# Fitting a nanobody to a LAGLIDADG homing endonuclease domain

How does a binder cover a surface that is oily in one place and charged in the next? Hydrocarbon side chains favor close, dry packing, while polar groups need partners to make up for the water they lose. This site has both, spread over strands and loops.

The target is a homing endonuclease LAGLIDADG domain-containing protein from candidate division MSBL1, possibly just one domain of it. The binder is a 117-residue nanobody whose variable loops are called CDR1, CDR2 and CDR3. Every structure and every change in binding here is computed, not measured.

Target sequence: MIIVYKQPNQSKSVQLSRSLHGYTDKSNYGEYSYKRKGLLDKIPYQKLMNGVFILREKDADKLIELLEKYQAQYYAGPIEKTSKTGKILTT

Starting nanobody: QVQLQESGGGLVQAGGSLRLSCKASGITHNLDLMTWYRQAPGKERELVALIAPGDLDFTVDSVKGRFTISRDNVQNTVYLEMNNLKPEDTAVYYCNAYDSRTYRQYWGQGTQVTVSS

Computed backbone of the complex, before any changes:
Amino acid sequence: MIIVYKQPNQSKSVQLSRSLHGYTDKSNYGEYSYKRKGLLDKIPYQKLMNGVFILREKDADKLIELLEKYQAQYYAGPIEKTSKTGKILTT
Amino acid sequence: QVQLQESGGGLVQAGGSLRLSCKASGITHNLDLMTWYRQAPGKERELVALIAPGDLDFTVDSVKGRFTISRDNVQNTVYLEMNNLKPEDTAVYYCNAYDSRTYRQYWGQGTQVTVSS
């Protein structure tokens, strides 16, 4: 499946980015630093460009849920298999 | 039956401009996702630009600022305005349309764009 979306407002865009890509967090007085994983760290995907992703159908719902949570305008639909998308679409 | 017809290709010098059109016929409703692909000789077909419902338009980084995708839902036509053309833009350009009502994709026959140095 292909998913295309535009960024929501600035506040929600930051939250969406953290949920998708993760972030580095510091605990207590900055003494420790650790990476929080985002959705895209947990699923196979191909990024065609900013805001355009190829995903397995079973994983696309997870991205759609986040896009809806943060009020991003989006479209989701099937896409023709290519050499760049074939690995992801067949899993 | 839905048919896509590309037009507007041709030979142009580097720095020139072309406007590609893709007209859909045999349909009674608007198509959802409309996409331009291109394929240069010896290369795989690659995404160039797409336009989705709500006028969500995207272009790949290599053509950003030079190519603009748009569509006319009354005419069921998608356009690709290509400016400041470069020899590396030489390819056959294909239109693709997805119809979410029928779960079908459609391809045009392609139109050749050749950019001479």

Numbering runs sequentially along each chain, with no antibody scheme. Replacements are always in the binder, and each step is compared with the best design so far, initially the starting nanobody.

## Step 1: All three loops

How do L33->F, L56->W and N96->D together change binding?

Result: They erode predicted binding.

L33 in CDR1 rests against target Y75, L56 in CDR2 lies on target K6, Q73 and Y74, and N96 in CDR3 grazes target E80. The variant has no reliable placement. Larger rings may crowd the interface, or aspartate may repel E80, but these effects cannot be separated. The starting design stays.

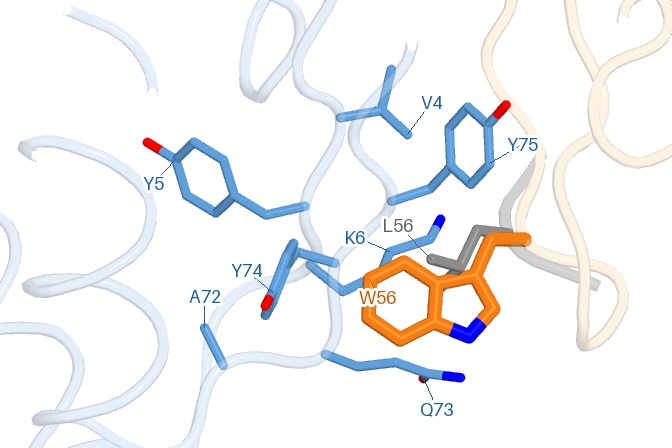
L56->W near target K6, Q73 and Y74, with the variant laid onto the earlier pose (old side chain gray, new orange, target blue). In every panel, a dashed line is a polar contact in that particular model; the discussion ignores those that don't recur across predictions.

## Step 2: CDR2

Up, down or flat: where does binding go after A52->N?

Result: Down, in the prediction.

The small methyl group of A52 sits against target Y75. With asparagine, the model cannot place the binder dependably. A larger, polar amide probably fits poorly against this ring. Alanine stays.

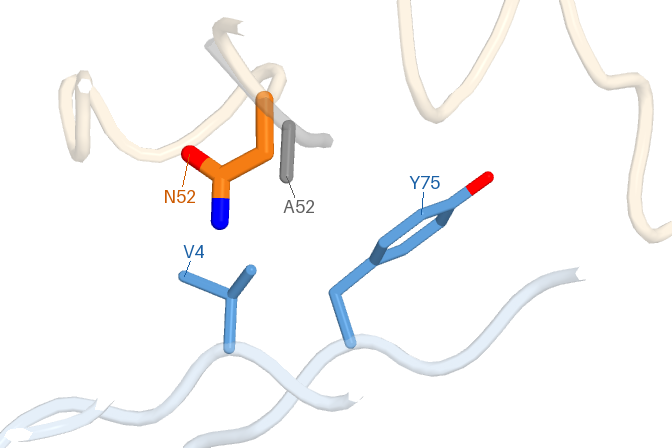
A52->N beside target V4 and Y75.

## Step 3: CDR1

Is binding better after L33->P, or not?

Result: Not better; it is predicted to be about the same.

Proline, also nonpolar, keeps leucine's contact with target Y75. Binder Y37 gains a hydrogen bond to the backbone of target E80, while binder D57 loses its backbone bond with target K6. Such exchanges may cancel out. Leucine stays.

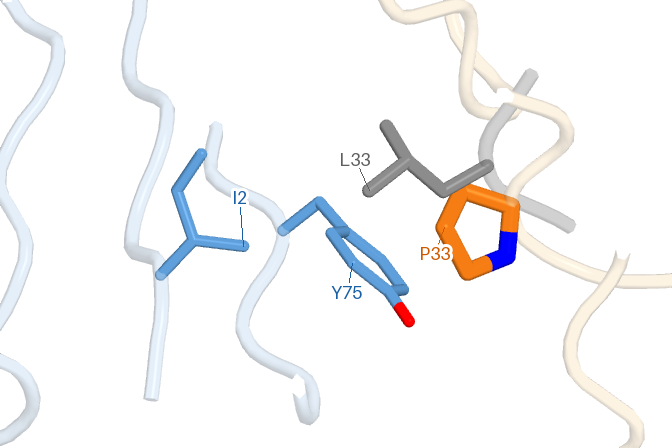
L33->P beside target I2 and Y75.

## Step 4: CDR2

Does D57->N undermine what the best design so far does well?

Result: No, its computed binding keeps pace.

D57 has a backbone hydrogen bond with target K6, whereas neutral asparagine makes no lasting contact. Binder Y37 again reaches target E80. The link to K6 seems dispensable, but the replacement is not adopted.

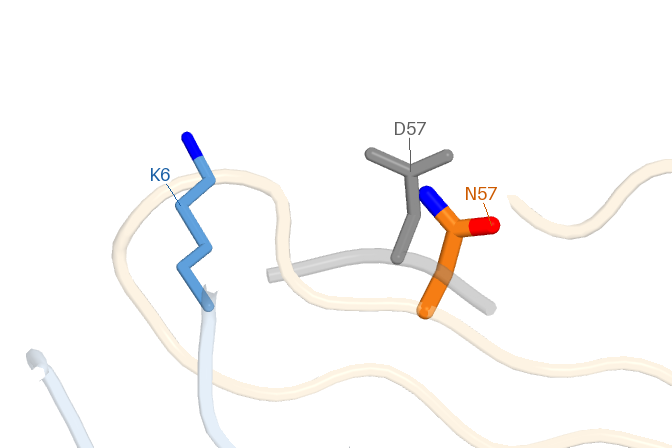
D57->N beside target K6.

## Step 5: CDR2

Is the P53->D variant a stronger binder?

Result: No, it is expected to bind about as well.

Aspartate leans on target Y75 as proline does, though the binder shifts and its L56 trades target Q73 for V4. Position 53 apparently tolerates a charge without profiting from it. Proline stays.

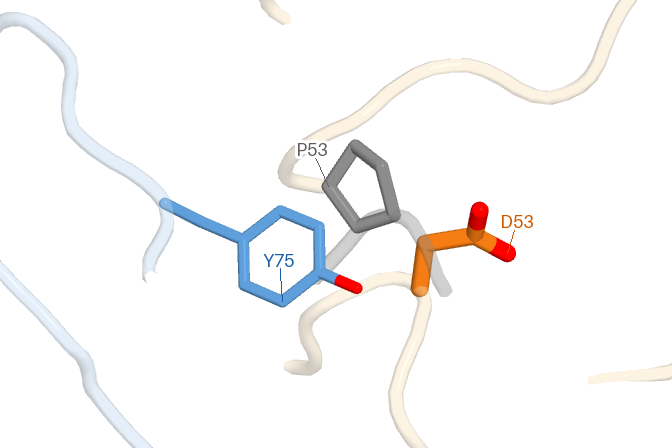
P53->D beside target Y75.

## Step 6: CDR2

What does F58->R do to binding?

Result: It boosts predicted binding.

F58 spreads over target V4, Y5, K6, M49, G51 and V52. Arginine still presses on M49 and V52 and adds hydrogen bonds to the backbone of target Y5 and N50. As the pose shifts, binder L50 reaches target M49 and binder L56 reaches target V4. The gain plausibly comes from satisfying backbone groups that a phenyl ring cannot. R58 is carried forward.

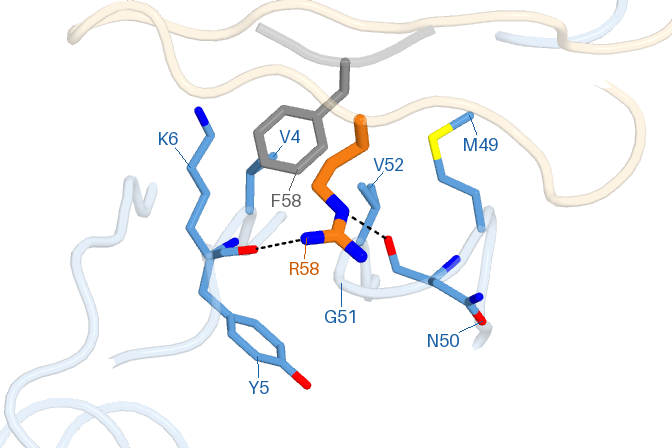
F58->R among target Y5, M49, N50 and V52.

## Step 7: CDR2 and CDR3

Does binding go up, down or stay flat with L50->I, A52->K and Q105->K?

Result: Sharply down, by prediction.

In CDR2, L50 touches target V4 and M49, and A52 touches target V4 and Y75. Q105 in CDR3 bonds to the backbone of target I88. No convincing complex emerges for the variant. A long, charged lysine in alanine's nonpolar niche is one suspect, though it is not tested alone. All three are dropped.

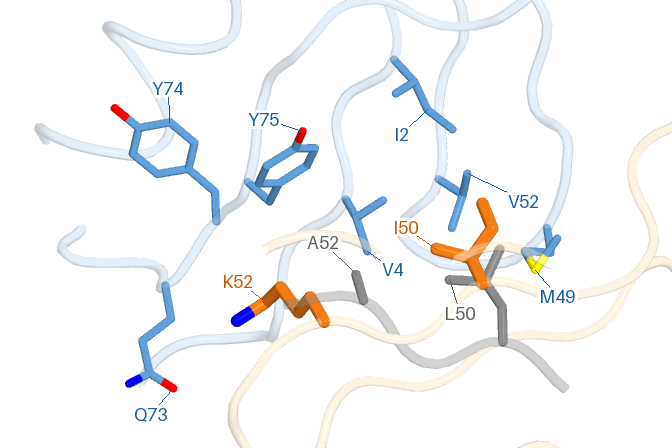
L50->I and A52->K near target V4, M49 and Y75.

## Step 8: CDR2 and CDR3

Is binding better with A52->P, P53->N and Y103->W?

Result: No, it is predicted to be worse.

P52 keeps alanine's contacts with target V4 and Y75, but N53 lets go of Y75. In CDR3, W103 loses tyrosine's hold on target I79 and E80. The binder shifts, and a new salt bridge from its D55 to target K6 apparently cannot repay the lost packing. None is kept.

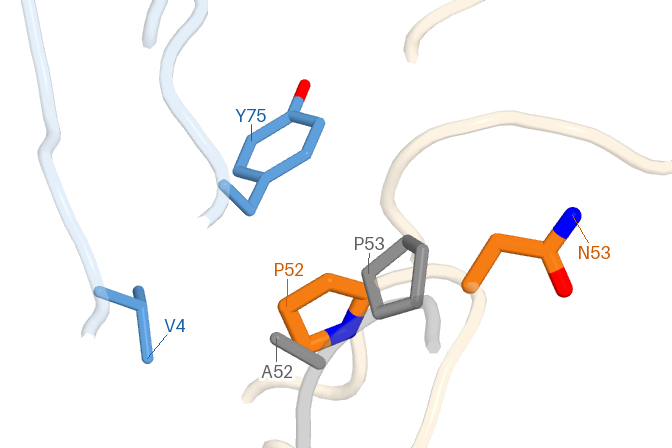
A52->P and P53->N beside target V4 and Y75.

## Step 9: CDR2 and CDR3

Do A52->F, D55->I and Y103->D undermine the best design so far?

Result: Yes, they severely undermine modelled binding.

Beforehand, A52 nestles against target V4 and Y75, its CDR2 neighbor D55 brushes target K6, and Y103 lies on target I79 and E80. Afterwards, the binder's position is uncertain. A bulky ring at 52 or an acid facing E80 could each be responsible. The set is discarded.

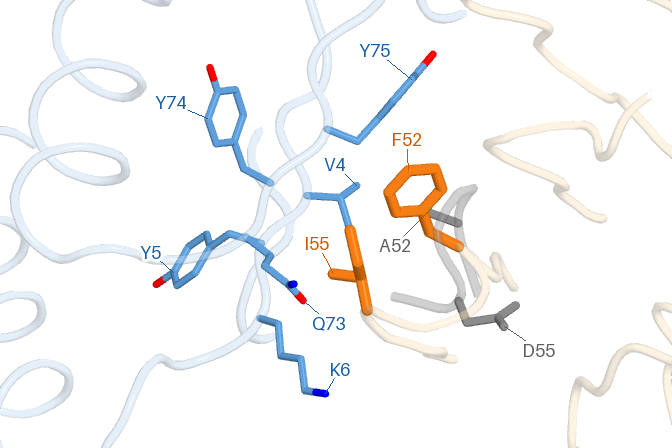
A52->F and D55->I near target V4, K6 and Y75.

## Step 10: CDR3

Is the Q105->E variant a stronger binder?

Result: Yes, it is predicted to be stronger.

Glutamine bonds to the backbone of target I88. Glutamate instead lies against target T82 and S83, hydrogen-bonds to the side chain and backbone of S83, and forms a salt bridge with target K84. Binder T35 and N96 also engage K84, and binder Y98 bonds to the backbone of target E80. The two side chains are similar in shape, so the negative charge probably organizes this network. E105 is carried forward.

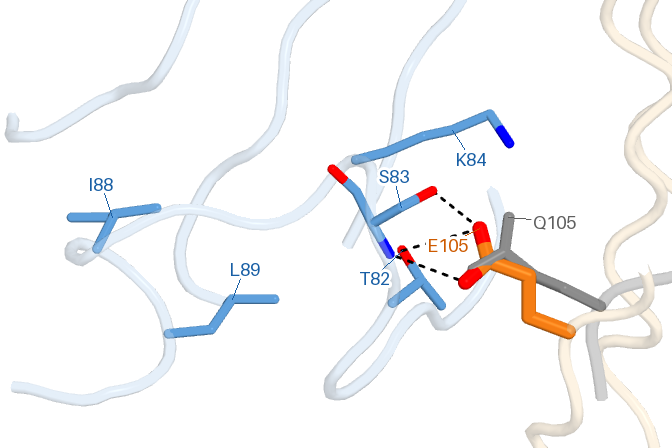
Q105->E near target T82, S83, K84 and I88.

## Step 11: CDR2

How does R58->Y change binding?

Result: It greatly erodes predicted binding.

Arginine's bonds to the backbone of target Y5 and N50 disappear. The binder adopts a different pose, with tyrosine against target L48 and M49. Despite its hydroxyl, the rigid ring seems unable to reach those backbone partners. Arginine stays.

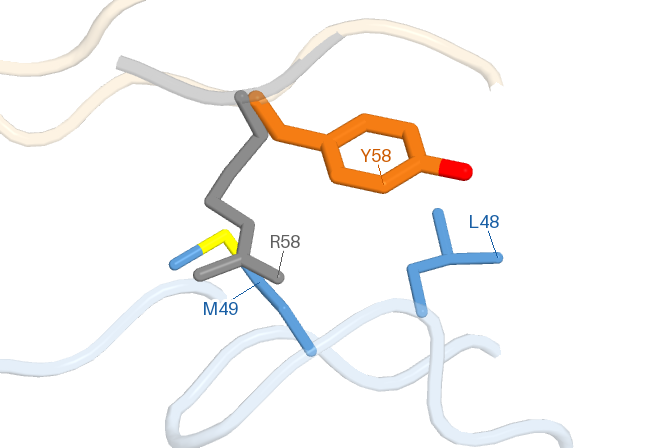
R58->Y beside target L48 and M49, with the old binder laid onto the new pose.

## Step 12: CDR2

Up, down or flat after L50->Y, D57->T and R58->V?

Result: Far down, as computed.

L50 rests on target V4, D57 now forms a salt bridge with target K6, and R58 bonds to the target backbone. The variant yields no trustworthy pose. Valine's side chain cannot hydrogen-bond, threonine lacks the charge and tyrosine adds bulk, so the blame remains unassigned. None is adopted.

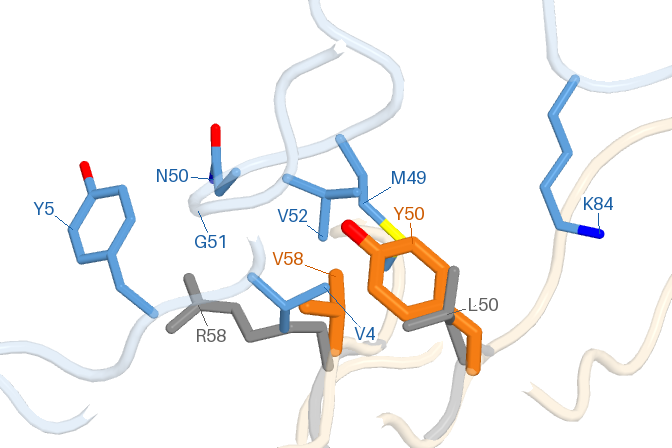
R58->V and L50->Y near target V4, M49 and N50, with the variant laid onto the earlier pose.

## Step 13: CDR2

Is binding better after L56->H, or not?

Result: Not; the prediction is much worse.

Leucine lies across target K6, Q73, Y74 and Y75. With histidine, no dependable complex is found. A flat, polar ring probably cannot reproduce this aliphatic packing, which is also consistent with the set containing tryptophan in step 1. Leucine stays.

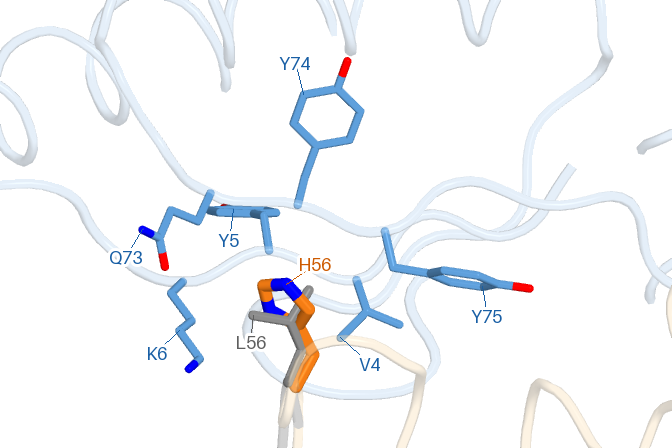
L56->H beside target K6, Q73, Y74 and Y75.

## Step 14: CDR2 and CDR3

Do D57->V, R58->S and Y103->F undermine the best design so far?

Result: No, they are predicted to build on it.

V57 gives up the salt bridge with target K6. S58 loses arginine's bond to target Y5 but still touches target M49 and bonds to the backbone of target N50. In CDR3, F103 lies on target P78 and E80, as tyrosine does. Binder L50 and L56 regain target M49 and V4, respectively. A smaller residue at 58 may let those leucines settle closer, but no replacement can take individual credit. All three are carried forward.

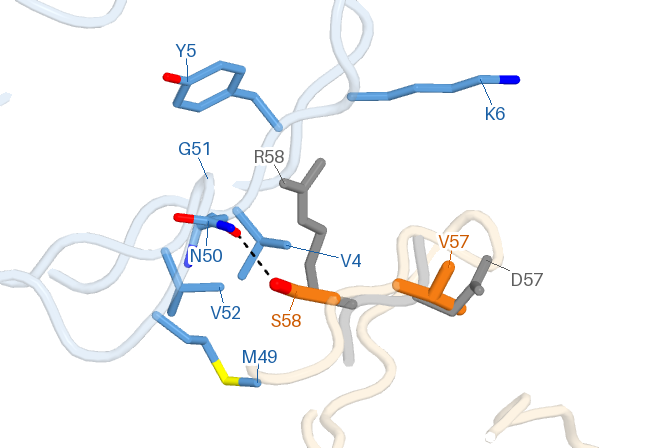
R58->S and D57->V near target K6, M49 and N50.

## Step 15: CDR1

Is the T35->V variant a stronger binder?

Result: No, it is expected to be weaker.

Threonine sits against target K84, a contact valine does not maintain. Swapping a hydroxyl for a methyl barely alters size, which suggests that polarity matters in this charged neighborhood. Threonine stays.

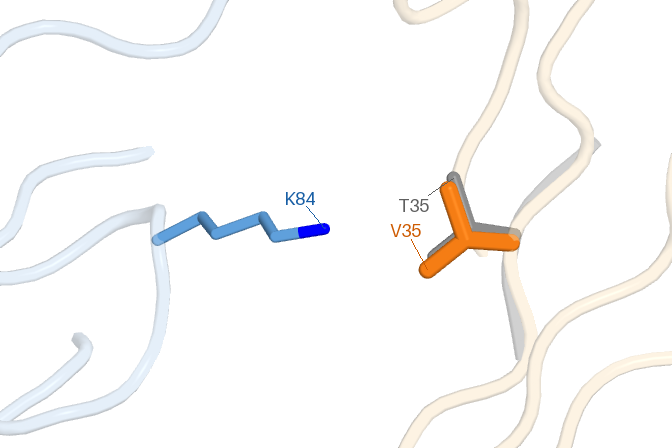
T35->V beside target K84.

## Step 16: CDR2 and CDR3

What do A52->I, P53->L and F103->Y do to binding?

Result: They erode it heavily in the prediction.

The binder lands in a different pose. Positions 52 and 53 both leave target Y75, with I52 meeting target I2 and L48 and L53 only skimming L48. Y103 abandons target P78 and E80 to bond with target N50. Extra bulk in CDR2 may force the move, although that is not isolated. None is kept.

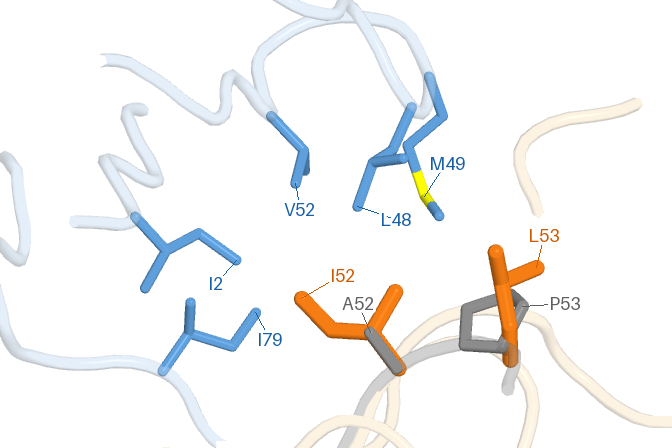
A52->I and P53->L near target I2 and L48, with the old binder laid onto the new pose.

## Step 17: CDR2 and CDR3

Does binding go up, down or stay flat with P53->D, Y98->F and F103->Y?

Result: Steeply down, according to the model.

Y98 in CDR3 touches target I79 and T82 and bonds to the backbone of target E80. F98 rests on target P78, I79 and E80 without that bond. The pose shifts, D53 nearly slips off target Y75, and Y103 keeps P78 but loses E80. Earlier designs tolerate D53 and Y103, making the missing hydroxyl at 98 a reasonable but unproven suspect. The set is dropped.

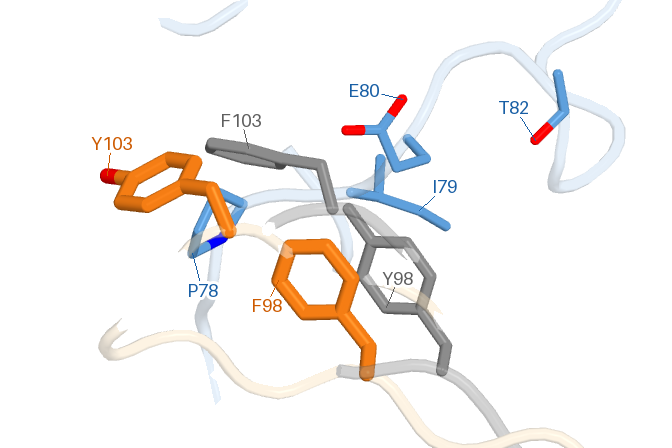
Y98->F and F103->Y near target P78, I79, E80 and T82.

## Step 18: CDR2 and CDR3

Is binding better with G54->Y, N96->F and S100->D?

Result: No, it is computed to be far worse.

G54 in CDR2 has no regular target partner. In CDR3, N96 hydrogen-bonds to target K84 and S100 touches target P78. The variant cannot be placed with confidence. Phenylalanine cannot supply the bond to K84, though losing glycine's flexibility or adding a charge at 100 could also matter. None is adopted.

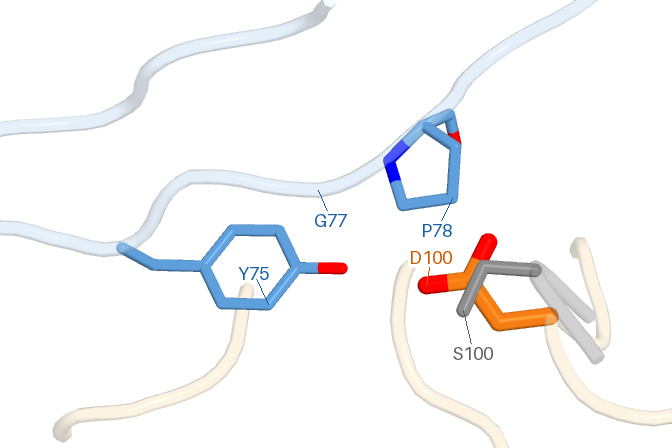
S100->D near target Y75, G77 and P78, with the variant laid onto the earlier pose.

## Step 19: CDR1

Does T35->R undermine the best design so far?

Result: No, predicted binding keeps pace.

Arginine trades threonine's contact with target K84 for a salt bridge with target E80. Meanwhile, binder Y98 loses its bond to the E80 backbone and binder F103 stops touching E80. The new pairing seems merely to offset what it displaces. Threonine stays.

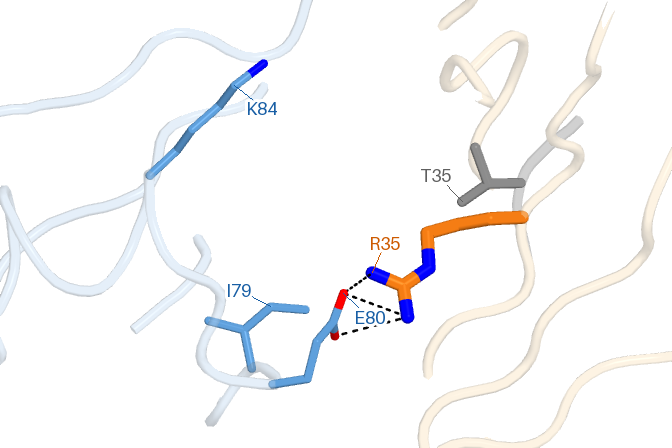
T35->R near target I79, E80 and K84.

## The overall best design

The best design comes from step 14 and differs from the start by D57->V, F58->S, Y103->F and Q105->E. It is predicted to bind far better than the starting nanobody, with moderate confidence in the modelled interface.

Final nanobody: QVQLQESGGGLVQAGGSLRLSCKASGITHNLDLMTWYRQAPGKERELVALIAPGDLVSTVDSVKGRFTISRDNVQNTVYLEMNNLKPEDTAVYYCNAYDSRTFREYWGQGTQVTVSS

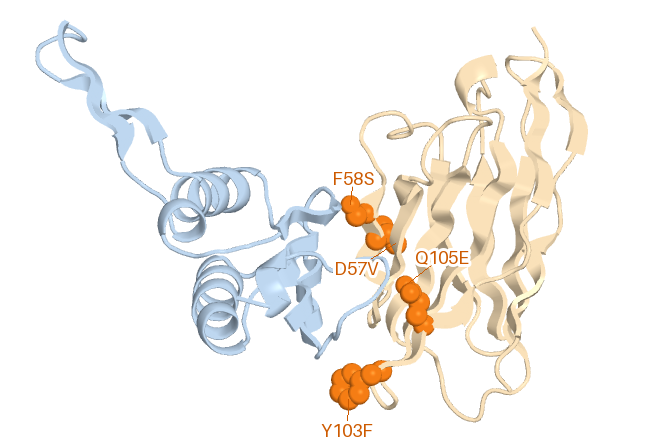
The final complex, with the target pale blue, the binder pale orange and side chains that differ from the start as orange spheres.

## What this target wants from a binder

On the strands around target V4, M49 and Y75, the predictions favor compact, nonpolar packing from binder L33, L50, A52, P53 and L56. A52 and L56 look the most sensitive, while 33 accepts proline and 53 accepts aspartate. At 58, they favor a side chain that can hydrogen-bond to the backbone of target N50, as arginine and serine do. A salt bridge from 57 to target K6 appears optional.

Along the target loop from P78 to K84, they favor glutamate at binder 105 to engage S83 and K84, with a polar residue at 35. Binder N96 and Y98 supply hydrogen bonds and F103 supplies packing, though these positions are only varied in combination.

The predictions argue against enlarging A52, putting rings at 56 or 58, or making 35 nonpolar. They also caution against adding a salt bridge at the expense of existing packing and hydrogen bonds.